The target is dihydrofolate reductase type A13 from Escherichia coli.

Target sequence: MNPESVRIYLVAAMGANRVIGNGPDIPWKIPGEQKIFRRLTESKVVVMGRKTFESIGKPLPNRHTVVLSRQAGYSAPGCAVVSTLSHVSPSTAEHGKELYVARGAEVYALALPHANGVFLSEVHQTFEGDAFFPVLNAAEFEVVSSETIQGTITYTHSVYARRNG

Starting nanobody, numbered sequentially along the chain: QVQLQESGGGLVQPGGSLRLSCAASGFTVYDHNMYWVRQAPGEGREWVSVITALGGRTYYADSVKGRFTIARDNVKNTLYLLMDSLKSDDTAVYYCAALLEDPQTGINRLHWGQGTQVTVSS

Co-folded model of the target and the binder:
Amino acid sequence: MNPESVRIYLVAAMGANRVIGNGPDIPWKIPGEQKIFRRLTESKVVVMGRKTFESIGKPLPNRHTVVLSRQAGYSAPGCAVVSTLSHVSPSTAEHGKELYVARGAEVYALALPHANGVFLSEVHQTFEGDAFFPVLNAAEFEVVSSETIQGTITYTHSVYARRNG
Amino acid sequence: QVQLQESGGGLVQPGGSLRLSCAASGFTVYDHNMYWVRQAPGEGREWVSVITALGGRTYYADSVKGRFTIARDNVKNTLYLLMDSLKSDDTAVYYCAALLEDPQTGINRLHWGQGTQVTVSS
């Protein structure tokens, strides 16, 4: 392994059926989850898929936004655009050598084999959708913390770390 | 190749019980999130129950909590839905589903069984 390896984290919210989206739509908002996301990613490199970037329309404030796209010549003003996750590592040199993957079933799938941890909010209801968060293998990841927050929408926020192996 | 085969549906009186089975092949039930989803005629799909691979955690729709139990049997590679205190509103086609990773892309997708009819009528 490269001793200068970037630490990679996934950040996600999902329904009880693991749905993360339905087309361009996010089917819910979890109170406080946006604040958690901002706190985790402030001053870091954040990777998102093309569809997520197009939904937002601009770079995230106070973060170095990278868009993953295989479209030749794709342009995302104010963001770096890469075709593979390995091309993101140089961008992290001035950002704590941490990379946060924030949206997209394809981007999560590409990142998960290399992820050091996962920040996951699980909403206690199911949603219609066509995109799913990858299942975490218990042999590879362990729960470091978990808290259930009661409210208008009840959810469990869990932090997973990759097991040493 | 992946296959899911439901069985155990039928006609039952209100207050009765049924056990649905979903025999799986091509993957191990214990390693994947598994689902029961039902659809009444002219209605949308309702996610009835989930059992997760990681931790074996369960979820139930409010309409079935306390009456239905999802379970799995690693030896038989089978998912179950134990249904008690059945009501006419439980009449539907019940589908088994599994969340499987596409080996080419790593993206997770649902695979569905053919469904089994449950009819609750006096």

All the structures and binding outcomes described here are computed predictions, and none comes from an experiment.

## Asparagine at 59

The first mutant changes the binder's tyrosine 59 to asparagine, in CDR2, and is predicted to destabilize the complex. A large aromatic side chain gives way to a small amide, but neither version can be placed reliably on the target, so contacts cannot explain the loss. The starting sequence remains the baseline.

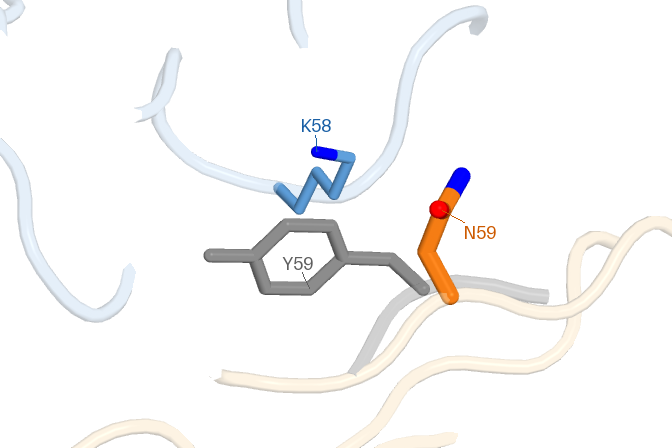
Tyrosine 59 to asparagine near target Lys58, with the old binder laid onto the new pose, the old side chain in gray, the new one in orange and the target in blue. The close-ups each come from a single predicted structure, whose polar contacts are dashed; the text goes by what most predictions agree on, which may be fewer bonds.

## Arginine at 33, histidine at 57

Changing asparagine 33 to arginine in CDR1, together with arginine 57 to histidine in CDR2, weakens the modelled interaction. The binding geometry is uncertain both before and after, and the effects of the two substitutions cannot be separated. Neither is kept.

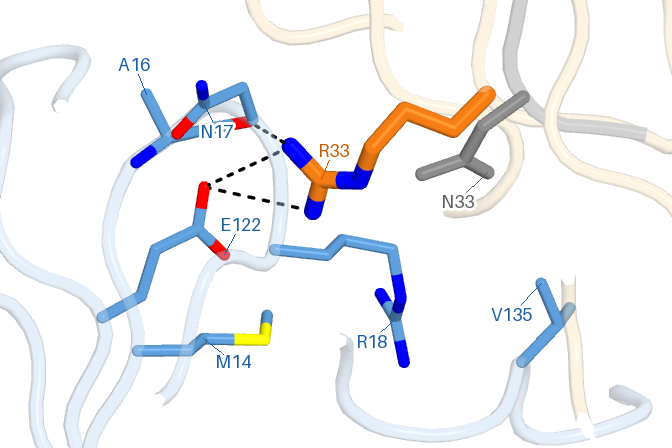
Asparagine 33 to arginine, with target Met14, Ala16, Asn17, Arg18, Glu122 and Val135.

## Tyrosine at 50

The modelled interaction also gets weaker on changing valine 50 to tyrosine in CDR2. The new side chain is much bulkier, but with no dependable pose for either version, it is unclear whether size is the cause. Valine stays.

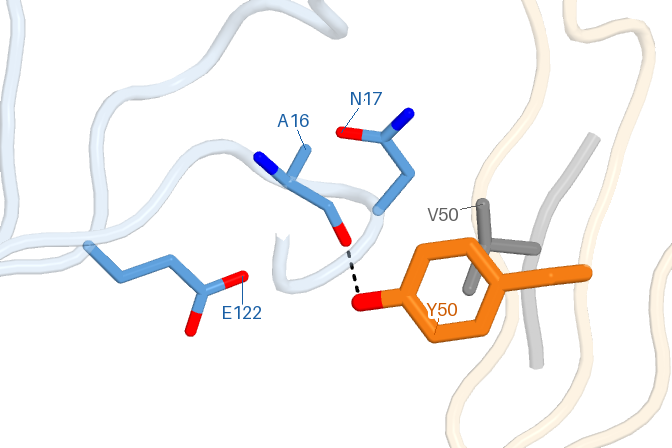
Valine 50 to tyrosine, with target Ala16, Asn17 and Glu122.

## Tyrosine at 33

Changing asparagine 33 to tyrosine in CDR1 is predicted to stabilize the complex greatly. The binder now settles into a well-defined pose, in which Tyr33 hydrogen bonds to target Arg18 and lies against both Arg18 and Val135.

Tyrosine probably suits this spot because it offers a polar group for the arginine and a broad ring for the valine's nonpolar surface. This mutant becomes the baseline.

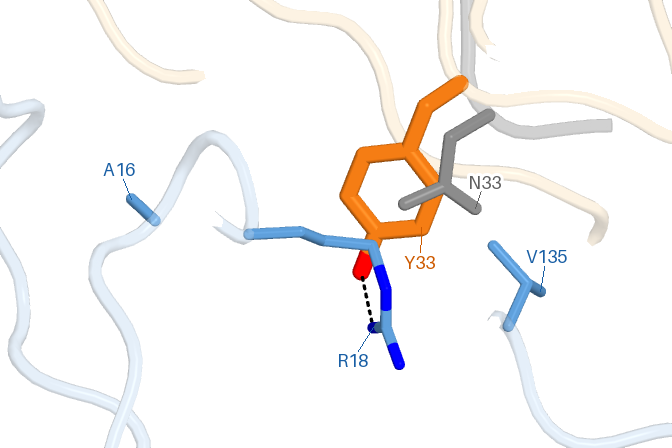
Asparagine 33 to tyrosine, with target Ala16, Arg18 and Val135.

## Arginine at 30

Nearby in CDR1, tyrosine 30 to arginine leaves the modelled interaction about as strong as before. Neither side chain makes lasting contact with the target, which likely explains the tolerance. The binder's framework residue Arg45 stops packing against target Glu128, at no evident cost. The baseline keeps Tyr30.

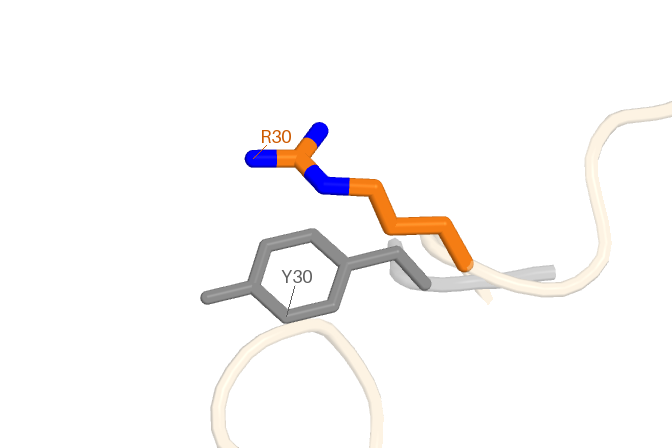
Tyrosine 30 to arginine, with no target residue close enough to draw.

## Tryptophan at 110

In CDR3, leucine 110 to tryptophan is predicted to destabilize the complex severely. Leu110 rests against target Phe132 in the baseline, whereas the mutant no longer has a reliable pose at all. Pairing two aromatic side chains can look attractive, but the space beside Phe132 may be too tight for an indole. Leucine is retained.

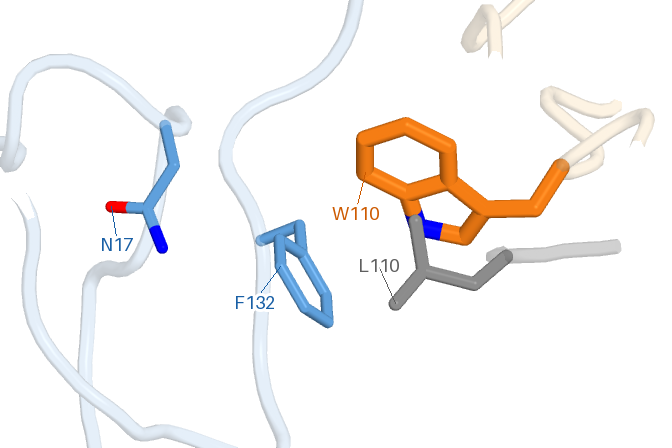
Leucine 110 to tryptophan, with target Asn17 and Phe132.

## Lysine at 59

Changing tyrosine 59 to lysine makes the modelled interaction much weaker. In the baseline, this CDR2 tyrosine touches target Ala16 and hydrogen bonds to Glu122. Lysine keeps the Ala16 contact but loses the hydrogen bond, and it forms no salt bridge despite its positive charge.

Elsewhere, binder Arg45 loses its packing and salt bridge with target Glu128, and binder Val50 loses touch with target Asn17, although binder Trp47 gains packing against Glu128. The tyrosine may therefore help seat the wider interface, and it stays.

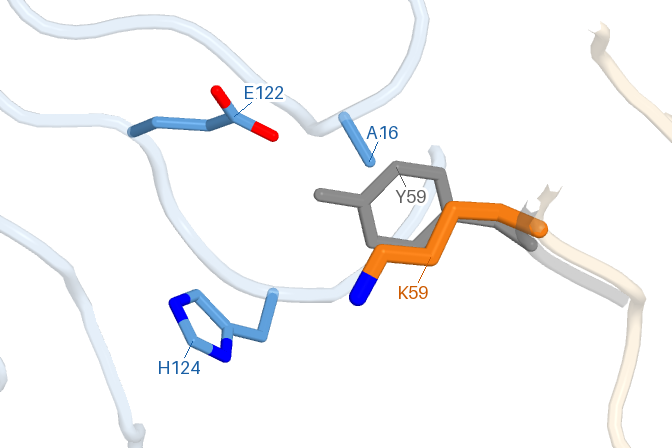
Tyrosine 59 to lysine, with target Ala16, Glu122 and His124.

## Tyrosines at 52 and 108

This mutant combines threonine 52 to tyrosine in CDR2 with asparagine 108 to tyrosine in CDR3, and the modelled interaction gets stronger. Thr52 has no persistent partner, while the longer Tyr52 reaches target Glu122 with a hydrogen bond. Asn108 only grazes target Phe132, Pro134 and Val135, while Tyr108 sits against the last two, a nonpolar patch that plausibly prefers a ring to an amide.

Binder Tyr59 also gains contact with target Gln125 and Thr126, while binder Arg45 gives up its packing against target Glu128. Neither substitution can be credited alone, and both enter the baseline.

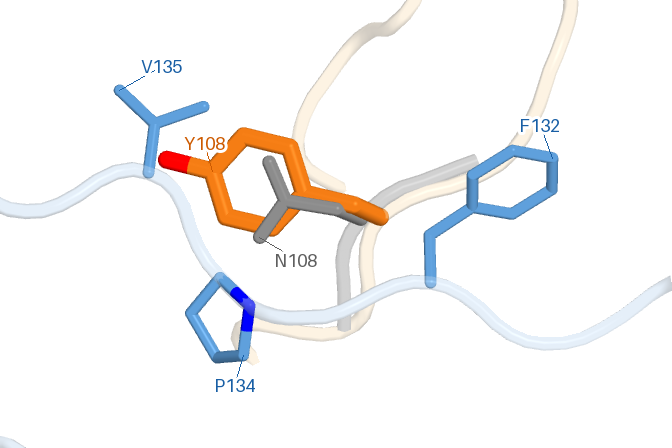
Asparagine 108 to tyrosine, with target Phe132, Pro134 and Val135.

## Aspartate at 33

Predicted stability hardly moves on changing tyrosine 33 to aspartate. The tyrosine's hydrogen bond to target Arg18 and its packing against Arg18 and Val135 are replaced by a salt bridge to Arg18, which may make up for the missing ring.

Binder Tyr52 shifts its hydrogen bond from target Glu122 to the backbone of Ala16, and binder Trp47 and Val50 lose their packing against target Phe132 and Asn17, respectively. The baseline keeps Tyr33.

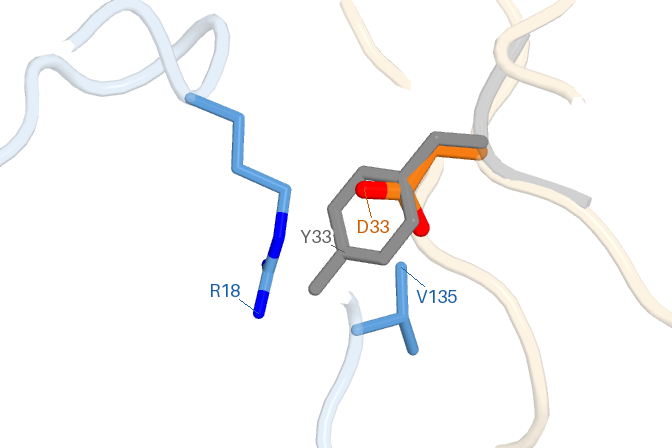
Tyrosine 33 to aspartate, with target Arg18 and Val135.

## Arginine at 104

Glutamine 104 to arginine, in CDR3, has little effect on the modelled interaction. Neither residue engages the target consistently, so the added charge seems to have nothing to pair with. The substitution is not carried forward.

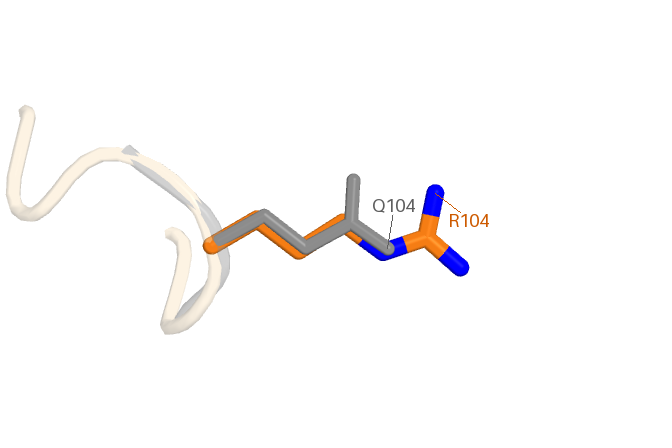
Glutamine 104 to arginine, with no target residue near enough to show.

## Glutamate at 33

Changing tyrosine 33 to glutamate is predicted to leave the complex about as stable as the baseline. Like aspartate, glutamate trades the tyrosine's contacts for a salt bridge with target Arg18, and binder Tyr52 again switches from target Glu122 to the Ala16 backbone.

Binder Tyr35 loses its hydrogen bond to the backbone of target Asn17, binder Trp47 comes off target Phe132, and binder Arg57 ends up near the like-charged target Arg18. These costs may cancel what the salt bridge offers. Tyr33 remains.

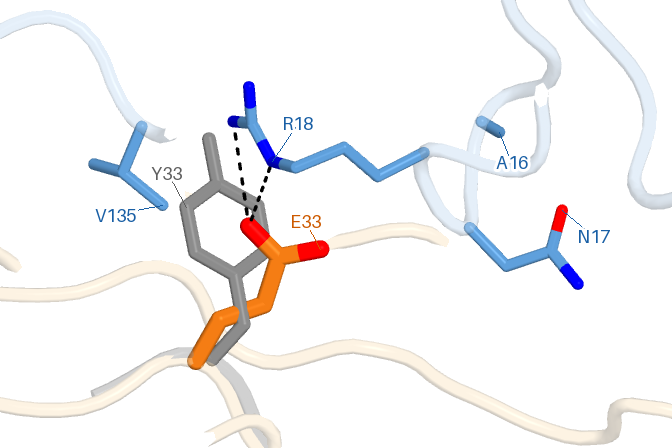
Tyrosine 33 to glutamate, with target Ala16, Asn17, Arg18 and Val135.

## Proline at 110

Leucine 110 to proline is predicted to stabilize the complex. Proline preserves this CDR3 position's contact with target Phe132, and the gains appear elsewhere. Binder Arg45 packs against target Glu128 again, the backbone of binder Trp47 hydrogen bonds to target Thr126, and binder Tyr59 reaches target His124.

A compact, rigid residue may shape the loop so that the rest of the binder fits more closely, which would also agree with the poor result for bulky tryptophan. Pro110 joins the baseline.

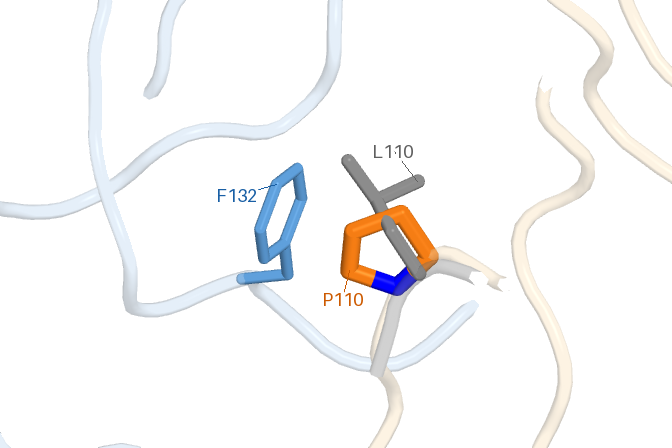
Leucine 110 to proline, with target Phe132.

## Threonine at 59, tyrosine at 107

When tyrosine 59 to threonine is paired with isoleucine 107 to tyrosine, the modelled interaction gets far weaker. In the baseline, Tyr59 spans target Ala16, His124, Gln125 and Thr126, and Ile107 in CDR3 leans on target Glu106. The mutant has no trustworthy pose.

Threonine may be too small to cover that patch, or tyrosine may fit poorly at 107, and this pair cannot distinguish the two. Both substitutions are dropped.

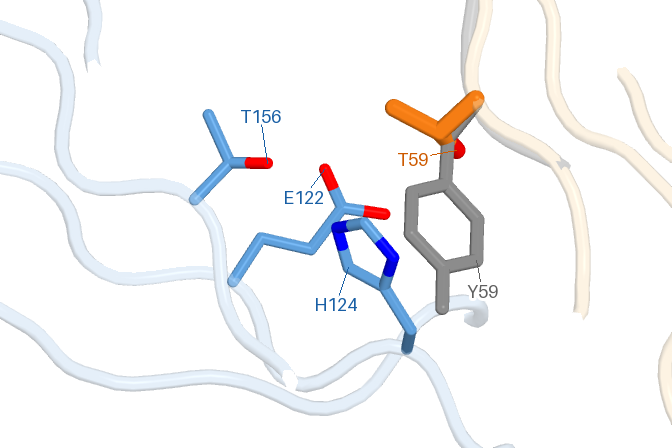
Tyrosine 59 to threonine, with the old binder laid onto the new pose and target Glu122, His124 and Thr156 drawn.

## Isoleucine at 52

The modelled interaction holds roughly steady with tyrosine 52 to isoleucine. The hydrogen bond to target Glu122 disappears, isoleucine finds no regular contact in its place, and binder Tyr59 slips off target His124.

That hydrogen bond thus appears dispensable here. This hints that Tyr108 matters more in the earlier pair of tyrosines, though the baseline has since changed. Tyr52 is kept.

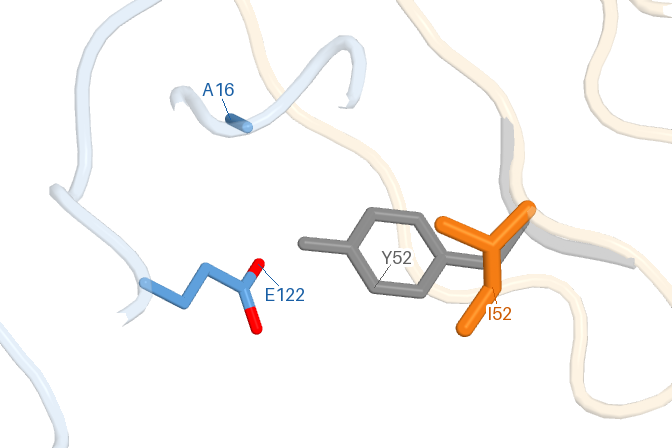
Tyrosine 52 to isoleucine, with target Ala16 and Glu122.

## Histidine at 107

A large destabilization is predicted for isoleucine 107 to histidine. Both residues lie against target Glu106, and binder Tyr108 and Arg109 even gain hydrogen bonds to the target backbone at Val135 and Asp130, respectively.

However, binder Arg45 loses both its packing and its salt bridge with target Glu128. The polar ring may shift CDR3 at the framework's expense, though the contact at 107 does not itself explain so large a drop. Isoleucine stays.

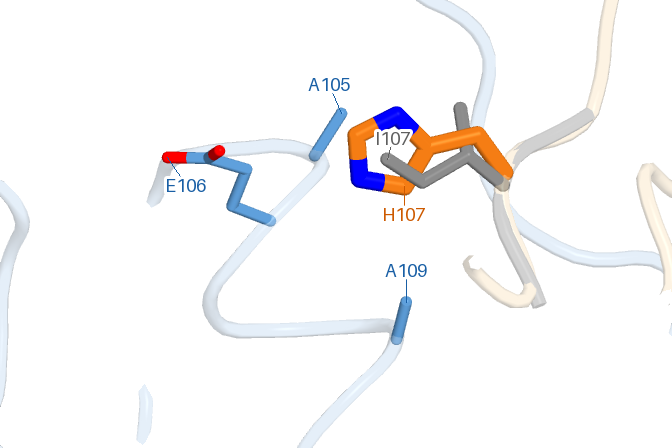
Isoleucine 107 to histidine, with target Ala105, Glu106 and Ala109.

## Phenylalanine at 59, isoleucine at 108

Together, tyrosine 59 to phenylalanine and tyrosine 108 to isoleucine weaken the modelled interaction sharply. Phe59 covers the same target residues as tyrosine: Ala16, His124, Gln125 and Thr126. Ile108 keeps target Pro134 but leaves Val135 for Phe132 and Phe133. Binder Ile107 gains contact with target Ala105, while binder Leu99 loses target Arg18.

The rearrangement makes position 108 a plausible cause, but a cost from removing the hydroxyl at 59 cannot be excluded. The baseline keeps both tyrosines.

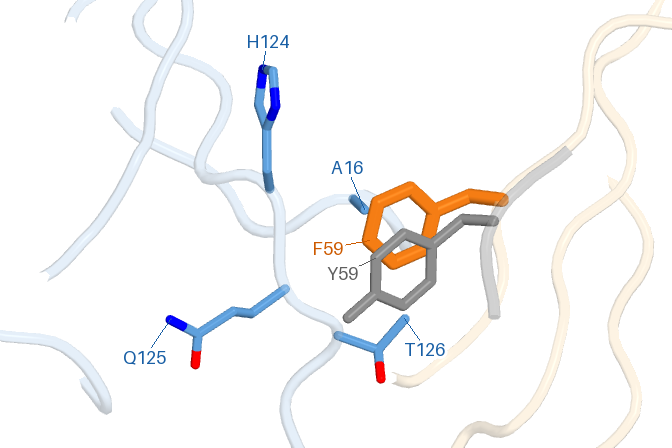
Tyrosine 59 to phenylalanine, with target Ala16, His124, Gln125 and Thr126.

## Aspartate at 55

Glycine 55 to aspartate, in CDR2, makes no appreciable difference to predicted stability. Neither residue holds a contact with the target, and new packing between binder Trp47 and target Glu128 brings no clear benefit. Gly55 remains.

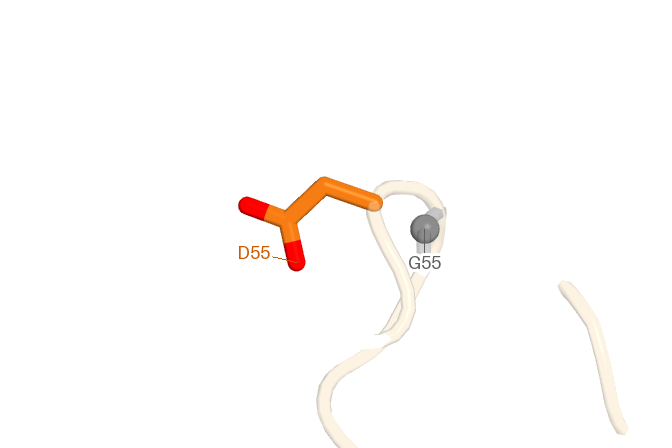
Glycine 55 to aspartate, with no target residue within drawing range.

## What this target wants

The best design overall carries asparagine 33 to tyrosine, threonine 52 to tyrosine, asparagine 108 to tyrosine and leucine 110 to proline. Its interface is confidently predicted, and its modelled interaction is far stronger than that of the starting nanobody.

Final sequence: QVQLQESGGGLVQPGGSLRLSCAASGFTVYDHYMYWVRQAPGEGREWVSVIYALGGRTYYADSVKGRFTIARDNVKNTLYLLMDSLKSDDTAVYYCAALLEDPQTGIYRPHWGQGTQVTVSS

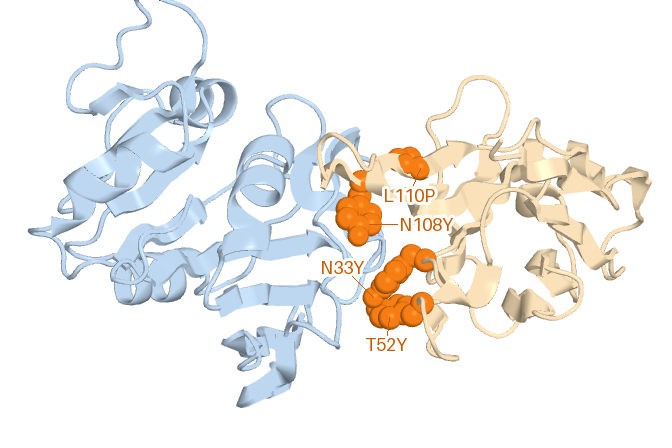
The whole final complex, with the target in pale blue, the binder in pale orange and the side chains that differ from the start as orange spheres.

The predictions favor a residue at binder position 33 that engages target Arg18. Tyrosine does so while also covering Val135, and aspartate or glutamate does about as well once Tyr52 and Tyr108 are present. At binder position 59, they favor tyrosine lying across target Ala16 and His124 to Thr126. Every mutant that replaces it fares worse, though only asparagine and lysine are tested alone.

In CDR3, the preferred combination is isoleucine at 107 against target Glu106, tyrosine at 108 over target Pro134 and Val135, and compact proline at 110 beside target Phe132. Histidine at 107 and tryptophan at 110 are the clearest choices to avoid.

The supporting contacts in the model also look worth preserving. Binder Tyr35, Trp47 and Val50 gather around target Asn17, binder Leu99 bridges target Arg18 and Phe132, and binder Arg45 forms a salt bridge with target Glu128 whose loss accompanies large predicted drops in stability. Binder positions 30, 55 and 104 make no lasting contact and tolerate the charged residues tried, and position 52 accepts isoleucine. Overall, the predictions favor well-fitted packing and a partner for target Arg18 over extra hydrogen bonds that come at the expense of the framework contacts.